# Antibody Fv variants against D-alanine--poly(phosphoribitol) ligase subunit 2

Target, bacterial D-alanine--poly(phosphoribitol) ligase subunit 2: METHMEELLRILKELRPDIDFNEKKALIDDGVLDSFDIVALVGEIGETFDVQIGVEGLVPENFNTVQAILGLINRLRDGE

Starting Fv, with heavy (HC) and light (LC) chains each numbered sequentially: VH: EVTLKESGPALVKPTQTLTLTCTFSGFSLSNPGVEAGWIRQPPGKALEWLANIWGEYFKNYNPSLKNRLTISKDTSKNQVVLTMTNMDPVDTATYYCARIAARAFDVWGQGTMVTVSS VL: DIQMTQSPSSLSASVGDRVTITCLASEDISNYLAWYQQKPGKAPKLLIYAADDLESGVPSRFSGSGSGTDYTLTISSLQPEDFATYYCQQVYNAFYTFGGGTKVEIK

Co-folded model of the target and the binder:
Amino acid sequence: METHMEELLRILKELRPDIDFNEKKALIDDGVLDSFDIVALVGEIGETFDVQIGVEGLVPENFNTVQAILGLINRLRDGE
Amino acid sequence: EVTLKESGPALVKPTQTLTLTCTFSGFSLSNPGVEAGWIRQPPGKALEWLANIWGEYFKNYNPSLKNRLTISKDTSKNQVVLTMTNMDPVDTATYYCARIAARAFDVWGQGTMVTVSS
Amino acid sequence: DIQMTQSPSSLSASVGDRVTITCLASEDISNYLAWYQQKPGKAPKLLIYAADDLESGVPSRFSGSGSGTDYTLTISSLQPEDFATYYCQQVYNAFYTFGGGTKVEIK
């Protein structure tokens, strides 16, 4: 069984196979991910982790690193 | 029939702050996944991307102008607003707003000419 | 920052000619590239997205090709209404850089 981090990294790699998510990048602040990527990512996260990312969760702080995205997923799962 | 219309001053003095407004018609900025941007073009020169905004908080700025630009969205007025500080004669240009969809600027406003002179 | 270099900066061609315009990215942009047409005094118009996908309503004489860092816009048979300046734009990262433009003049 994959960890949430392993599942998230697979989603990110499928979405943007050209990006090395192991590098330290500010995914939003450095323009690495665009709005199209975020829309697709939110949809895929919702399906994979059975969560709903509401408009209140659509802030740069939640998407600026892989760890931040994982933190968002875990918070949404804990508050089911 | 989505249309965009830029509005703002035609003339600005050096050092002043420019505020431009882009009004969307036929489409709601509250729709998820909608992104808007600003582009300028000095007379006879190339297009230069300035800024984009998605949602309320996802913003990107041209790195060479980042300290001078602020972009915001007012969904109640269906508007996107650009503020550019410390204007200089080299900033004389036509300013366009555009909608971004599927990684392309698919709908553009007519543009508004802003002249910066003493 | 990703720099986009267009060539040529201008060209003259006759009606019916095949015209090619090139766009070179400073790094691999994975086909995240758009082409725009701008007629004098008008706003730009989207022609091609995703390097080779034709926008709805654009004549089939326009095509895009390329990969990696090298991209091309082709007009297979130049028409009088194709007098315009053409711009490429990278959309690989969210700092949507334009190329310098190519002015196409009809003889």
């Amino acid at each position: 069984m994959e960890t949430h981090m392993e599942e998230l990294l697979r989603i990110l790699k499928e979405l943007r196979p050209d990006i090395d998510f192991n590098e330290k990048k500010a995914l939003i602040d450095d323009g690495v991910l665009d709005s199209f990527d975020i829309v697709a990512l939110v949809g895929e996260i919702g399906e994979t982790f059975d969560v709903q990312i509401g408009v209140e969760g659509l802030v740069p702080e939640n998407f600026n690193t892989v760890q931040a995205i994982l933190g968002l997923i875990n918070r949404l799962r804990d508050g089911e | 029939e989505v249309t965009l219309k830029e509005s703002g001053p035609a003339l600005v003095k050096p050092t002043q702050t420019l505020t431009l407004t882009c009004t969307f018609s036929g489409f709601s900025l509250s729709n998820p996944g909608v992104e808007a941007g600003w582009i300028r073009q000095p007379p006879g020169k190339a297009l230069e991307w300035l800024a984009n905004i998605w949602g309320e908080y996802f913003k990107n700025y041209n790195p060479s102008l980042k300290n001078r630009l602020t972009i915001s969205k007012d969904t109640s007025k269906n508007q996107v607003v650009l503020t550019m500080t410390n204007m200089d004669p080299v900033d004389t240009a036509t300013y366009y707003c555009a909608r971004i969809a599927a990684r392309a600027f698919d709908v553009w406003g007519q543009g508004t000419m802003v002249t910066v002179s003493s | 920052d990703i720099q986009m270099t267009q060539s040529p900066s201008s060209l003259s061609a006759s009606v019916g000619d095949r015209v090619t315009i090139t766009c070179l990215a400073s790094e691999d942009i994975s086909n995240y590239l758009a082409w725009y047409q701008q007629k004098p005094g008008k706003a730009p118009k989207l022609l091609i997205y995703a390097a080779d996908d034709l926008e709805s309503g654009v004549p089939s004489r326009f095509s895009g090709s390329g990969s990696g860092t090298d991209y091309t816009l082709t007009i297979s048979s130049l028409q009088p209404e194709d007098f315009a300046t053409y711009y490429c734009q990278q959309v690989y990262n969210a700092f949507y850089t334009f190329g310098g433009g190519t002015k196409v003049e009809i003889k």

All structures and binding outcomes were computed, and none was measured experimentally.

## Candidate 1

The HC G33P/R103Y form was predicted to grip the target far less tightly than the starting design, which remained the current lead. HC Arg103 in CDR-H3 had formed salt bridges with target Asp34 and Asp37 and rested against Phe36, while HC Gly33 in CDR-H1 only grazed target Val39. The variant could not be placed reliably. Losing the charge pairs was a plausible cause, but proline could also have strained CDR-H1.

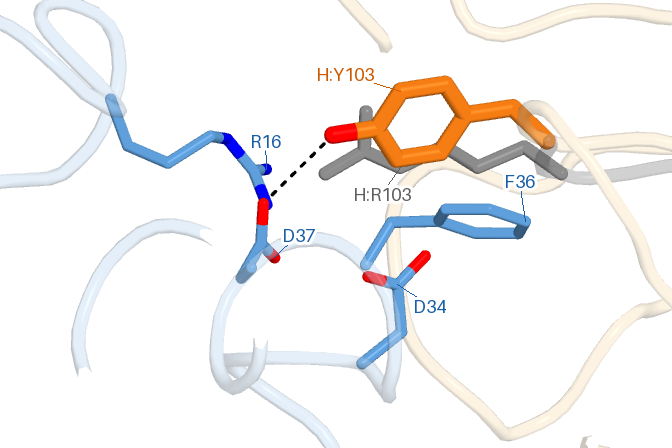
HC R103Y with target Arg16, Asp34, Phe36 and Asp37, showing the old side chain in gray, the new one in orange and target residues in blue. In every panel, a dashed line is a polar contact in that particular model; only those that persist from model to model count as bonds in the text.

## Candidate 2

With HC F58D included, the binder was expected to underperform the current lead by a wide margin. HC Phe58 in CDR-H2 had nestled against target Ile28, Leu58, Val59, Pro60 and Phe63. No dependable binding mode emerged with aspartate, probably because this hydrophobic patch offered nothing to offset burying a charge.

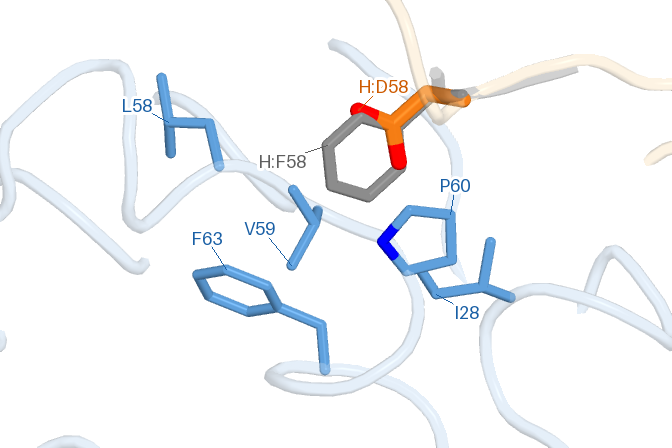
HC F58D, laid onto the earlier design's pose, with target Ile28, Leu58, Val59, Pro60 and Phe63.

## Candidate 3

LC Y32R on the target: a large predicted improvement, making this the current lead. In CDR-L1, both tyrosine and arginine lay against target Arg16, so the mutation brought like charges together. Meanwhile, HC Arg103 no longer sat close to that target arginine, and HC Glu35 lost its packing against target Ser35. These contacts did not readily explain the gain, though added positive charge may have suited the nearby acidic surface around target Asp37.

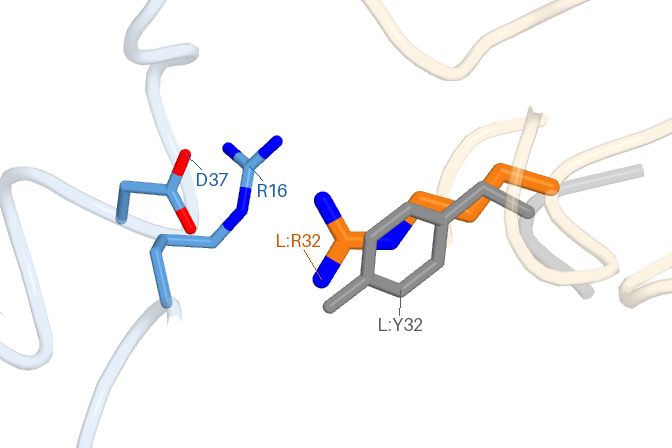
LC Y32R with target Arg16 and Asp37.

## Candidate 4

Predicted affinity after HC F58I/LC R32G: greatly reduced. HC Phe58 had covered the hydrophobic patch, here including target Ile38, and LC Arg32 had lain against target Arg16. The variant's placement was too uncertain to assign contacts. Isoleucine may have filled the patch poorly, and glycine removed the newly beneficial arginine, but their effects could not be separated.

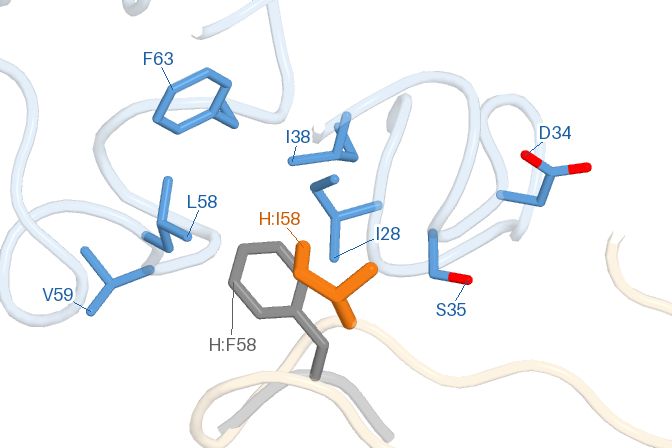
HC F58I with target Ile28, Ile38, Leu58, Val59, Phe63 and neighbours.

## Candidate 5

The HC A102L/LC R32Y form gripped the target far less tightly than the current lead in the prediction. In CDR-H3, HC Leu102 settled against target Phe36, which alanine had only brushed. LC Tyr32 scarcely reached target Arg16, and HC Arg103 again approached that like charge. Given candidate 3, the return to tyrosine was the likelier cause, although leucine was not tested alone.

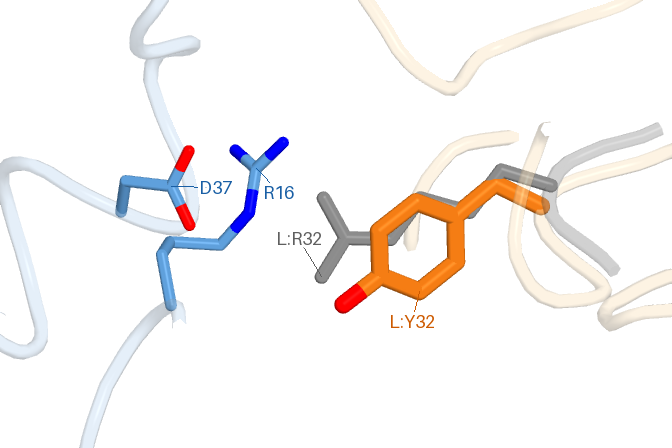
LC R32Y with target Arg16 and Asp37.

## Candidate 6

With HC N60F included, the binder was predicted to outbind the current lead, and the mutation was carried forward. HC Asn60 in CDR-H2 had made only glancing contact with target Ile28 and Gly31. Phenylalanine pressed against target Ile28, and LC Ala94 gained contact with target Asp34. The ring probably extended coverage of the hydrophobic patch already engaged by HC Phe58.

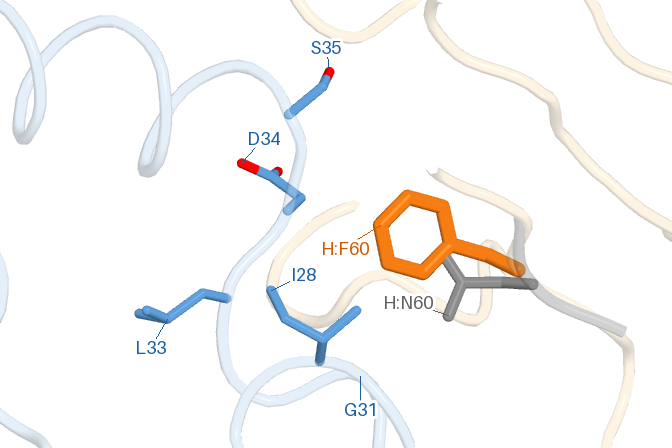
HC N60F with target Ile28, Gly31, Leu33, Asp34 and Ser35.

## Candidate 7

HC Y57F/LC Y92F on the target: a predicted wash, so the pair was not kept. In CDR-H2, HC Phe57 preserved tyrosine's contacts with target Val59 and Pro60. In CDR-L3, LC Phe92 stayed against target Asp18 but lost the hydrogen bond to it. Neither hydroxyl appeared essential while the rings remained.

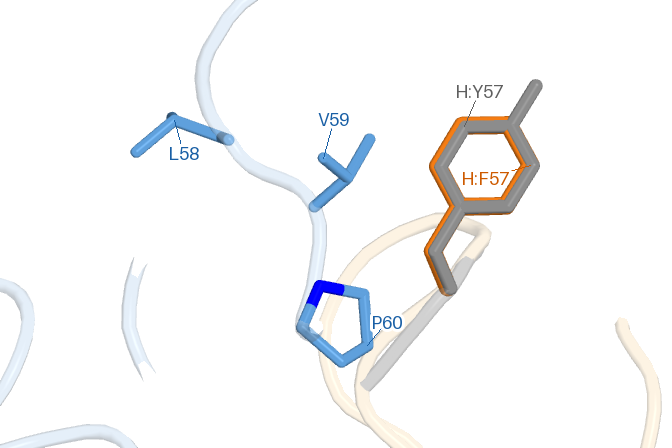
HC Y57F with target Leu58, Val59 and Pro60.

## Candidate 8

Computed affinity after HC F58G/LC F95Y: sharply reduced. HC Phe58 had occupied the hydrophobic patch, and LC Phe95 in CDR-L3 had rested on target Asp30 and Gly31. Modelling gave no trustworthy complex. Removing the HC ring seemed more damaging than adding an LC hydroxyl, in line with the earlier mutations of HC Phe58.

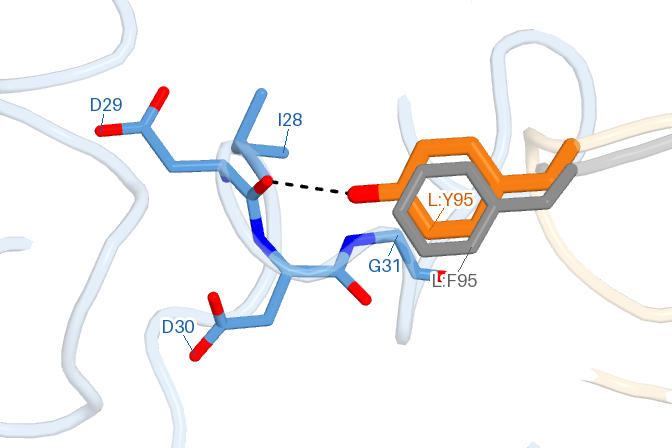
LC F95Y with target Ile28, Asp29, Asp30 and Gly31.

## Candidate 9

The HC N31D form was predicted to grip the target about as tightly as the current lead and was not adopted. Neither asparagine nor aspartate at this CDR-H1 position made a persistent contact. The new charge presumably sat too far from the target to matter.

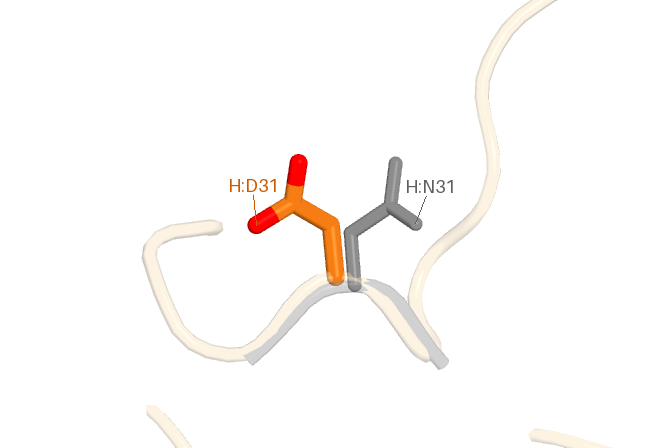
HC N31D, with no target residue close enough to be drawn.

## Candidate 10

With HC W54F included, the binder was expected to track the current lead closely, and tryptophan was retained. HC Trp54 in CDR-H2 had leaned on the target helix at Ser35, Ile38 and Val39. Phenylalanine gave up the contact with target Ile38 but kept the others, suggesting that a smaller aromatic ring was sufficient.

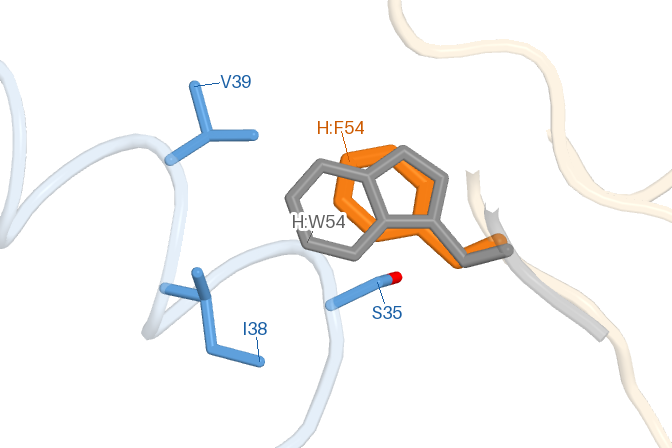
HC W54F with target Ser35, Ile38 and Val39.

## Candidate 11

HC R103Y/LC Y92H on the target: a large predicted impairment. HC Tyr103 still met target Phe36, but a hydrogen bond and packing at Asp34 replaced the salt bridges to Asp34 and Asp37. LC His92 lost tyrosine's hold on target Asp18, and LC Arg32 switched its salt bridge from target Asp37 to Asp34. A neutral ring was probably a poor partner for the acidic pair, though the histidine may have contributed.

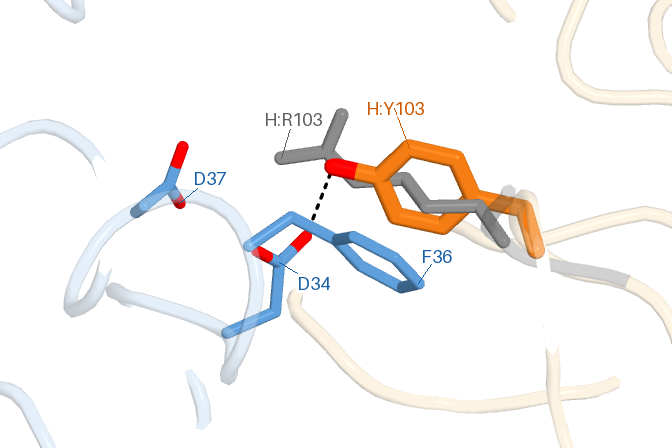
HC R103Y with target Asp34, Phe36 and Asp37.

## Candidate 12

Modelled affinity after HC E35I/A102I: reduced. HC Glu35 in CDR-H1 had hydrogen-bonded to target Ser35, whereas isoleucine made nonpolar contact with Ser35, Phe36 and Val39. HC Ile102, like alanine, hardly reached target Phe36. HC Trp54 traded target Ser35 for Val42 and Leu58, and HC Ile100 lost target Phe36. The new packing apparently did not repay these losses, but neither mutation was isolated.

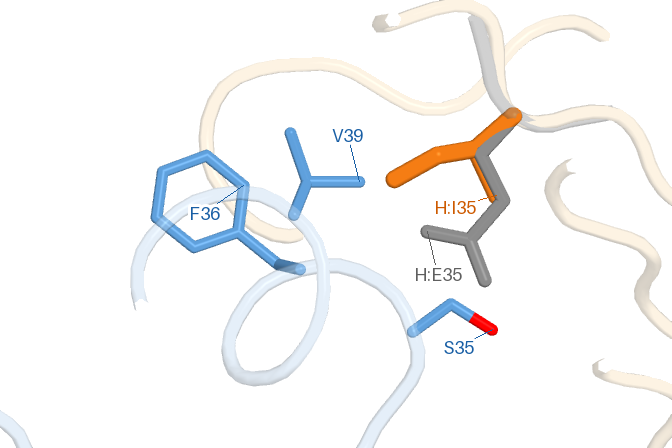
HC E35I, with the old binder laid onto the new pose, beside target Ser35, Phe36 and Val39.

## Candidate 13

The LC N93Y form was predicted to hold the target less tightly than the current lead. LC Asn93 in CDR-L3 had only skimmed target Gly31, while tyrosine hydrogen-bonded to target Lys24 and lay against Val32. These added contacts did not explain the decline.

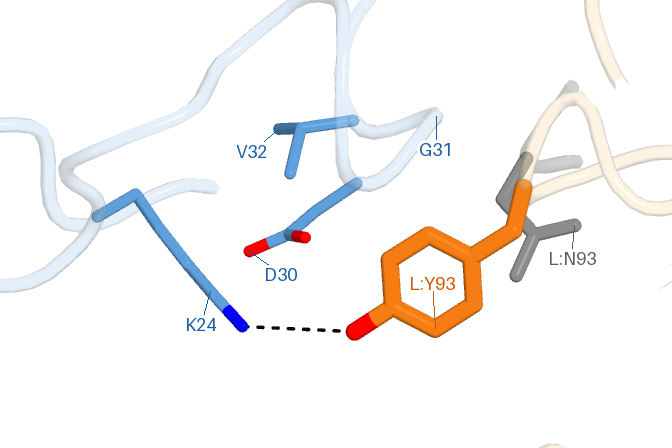
LC N93Y with target Lys24, Asp30, Gly31 and Val32.

## Candidate 14

With HC R103W included, the binder was expected to fall far short of the current lead. HC Arg103 had bridged target Asp34 and Asp37 while touching Phe36, and tryptophan yielded no credible bound arrangement. This single mutation isolated the position and suggested that aromatic bulk could not stand in for positive charge.

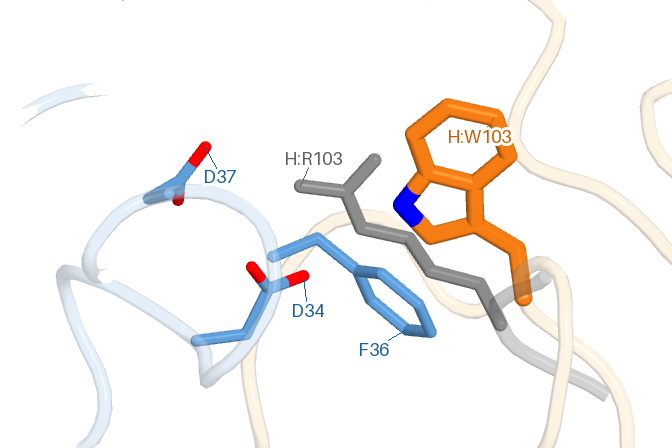
HC R103W with target Asp34, Phe36 and Asp37.

## Candidate 15

LC F95R on the target: a computed wash, leaving the current lead in place. Phenylalanine had covered target Asp30 and Gly31, whereas arginine lay along Asp30 and hydrogen-bonded to its backbone. LC Arg32 also lost its salt bridge to target Asp37. The gains and losses may have cancelled.

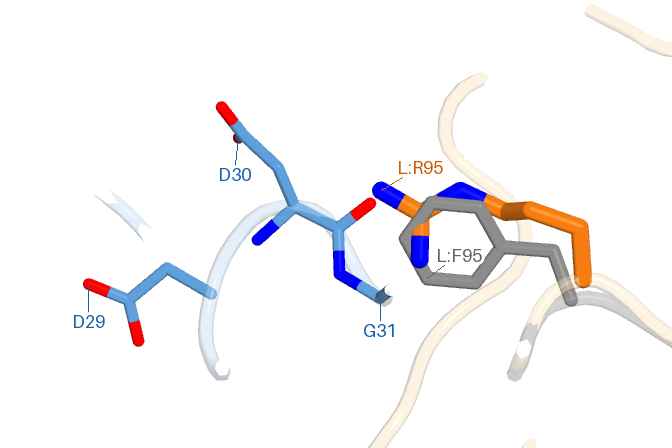
LC F95R with target Asp29, Asp30 and Gly31.

## Candidate 16

Predicted affinity after HC E35L: reduced. Leucine sat against target Ser35 and Phe36 but could not reproduce glutamate's hydrogen bond to that serine. A new hydrogen bond from LC Tyr96 to target Asp34 apparently did not compensate. Together with candidate 12, this suggested that target Ser35 preferred a polar partner here.

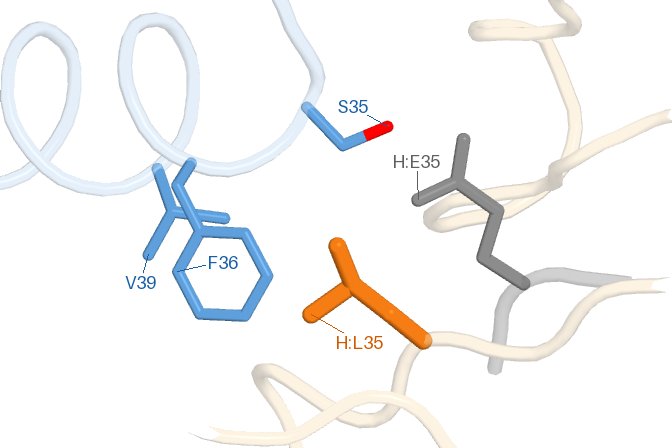
HC E35L with target Ser35, Phe36 and Val39.

## Candidate 17

The HC E35A/LC N93R form was modelled as gripping the target far less tightly than the current lead. HC Ala35 lost the hydrogen bond to target Ser35 and merely brushed Val39, while LC Arg93 grazed target Asp34 in place of Gly31. The binder shifted: HC Asn52 took over bonding to target Ser35, and HC Arg103 lost its salt bridge to target Asp34 and its contact with Phe36. That disruption plausibly explained the large drop, and either mutation could have triggered it.

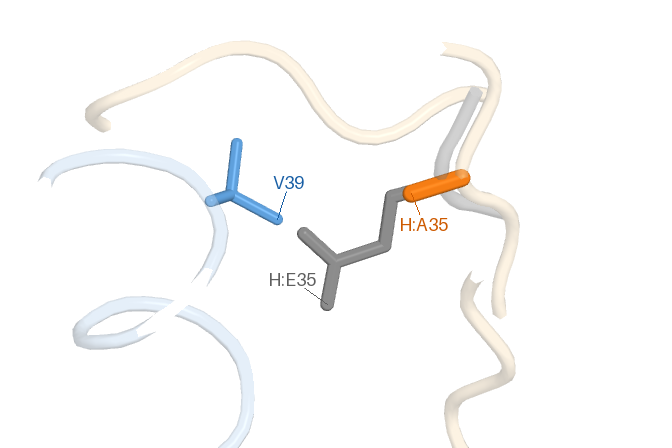
HC E35A, with the old binder laid onto the new pose, beside target Val39.

## Candidate 18

With LC S30I/Y96W included, the binder was predicted to outbind the current lead, and both mutations were kept. In CDR-L1, LC Ile30 lightly touched target Arg16 and Asp18, where serine had made no lasting contact. In CDR-L3, LC Trp96 lost tyrosine's faint contacts with target Asp34 and Phe36. LC Arg32 gained a salt bridge to target Asp34, while HC Phe58 lost target Phe63. The benefit may have come indirectly through that salt bridge and could not be assigned to either mutation.

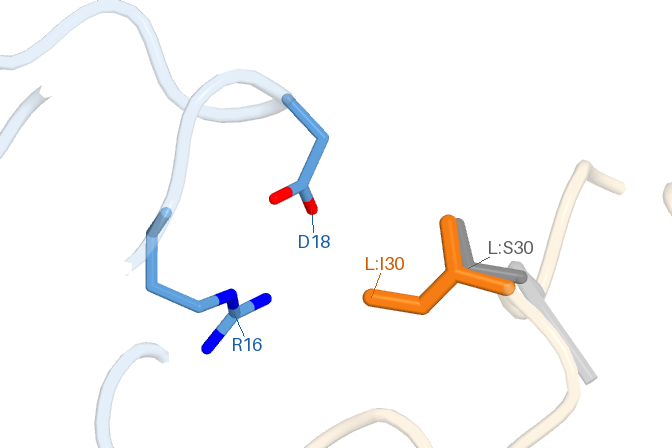
LC S30I with target Arg16 and Asp18.

## Final design

Candidate 18 was the best overall, with predicted binding far better than the start and a confidently modelled interface. It carried HC N60F and LC S30I/Y32R/Y96W.

Final sequence: VH: EVTLKESGPALVKPTQTLTLTCTFSGFSLSNPGVEAGWIRQPPGKALEWLANIWGEYFKFYNPSLKNRLTISKDTSKNQVVLTMTNMDPVDTATYYCARIAARAFDVWGQGTMVTVSS VL: DIQMTQSPSSLSASVGDRVTITCLASEDIINRLAWYQQKPGKAPKLLIYAADDLESGVPSRFSGSGSGTDYTLTISSLQPEDFATYYCQQVYNAFWTFGGGTKVEIK

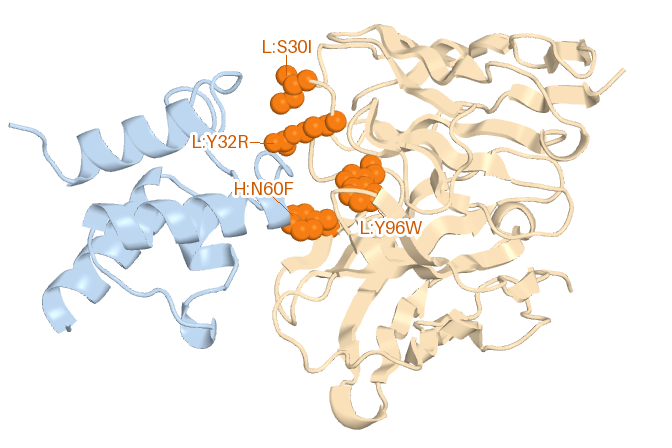
The whole final complex, with the target in pale blue, the binder in pale orange and side chains that differ from the start as orange spheres.

## What the target wanted from a binder

The predictions favored positive charge facing target Asp34 and Asp37, supplied by arginines at HC 103 and LC 32, even though the latter lay near target Arg16. They also favored aromatic cover for the hydrophobic patch: HC Phe58 over target Ile28, Ile38, Leu58, Val59 and Pro60, with HC Phe60 adding to the contact at target Ile28. At HC 35, glutamate hydrogen-bonding to target Ser35 was preferred over the nonpolar residues tried. LC Ile30 and Trp96 were favored as a pair.

Other positions allowed more freedom. Phenylalanine served at HC 54, and at HC 57 and LC 92 together, while LC 95 accepted arginine and HC 31 accepted aspartate.

The predictions argued against aromatic residues at HC 103, loss of the ring at HC 58, loss of arginine at LC 32, aliphatic residues at HC 35 and tyrosine at LC 93. Extra contacts alone did not ensure better predicted binding, particularly when they came at the cost of an existing polar interaction.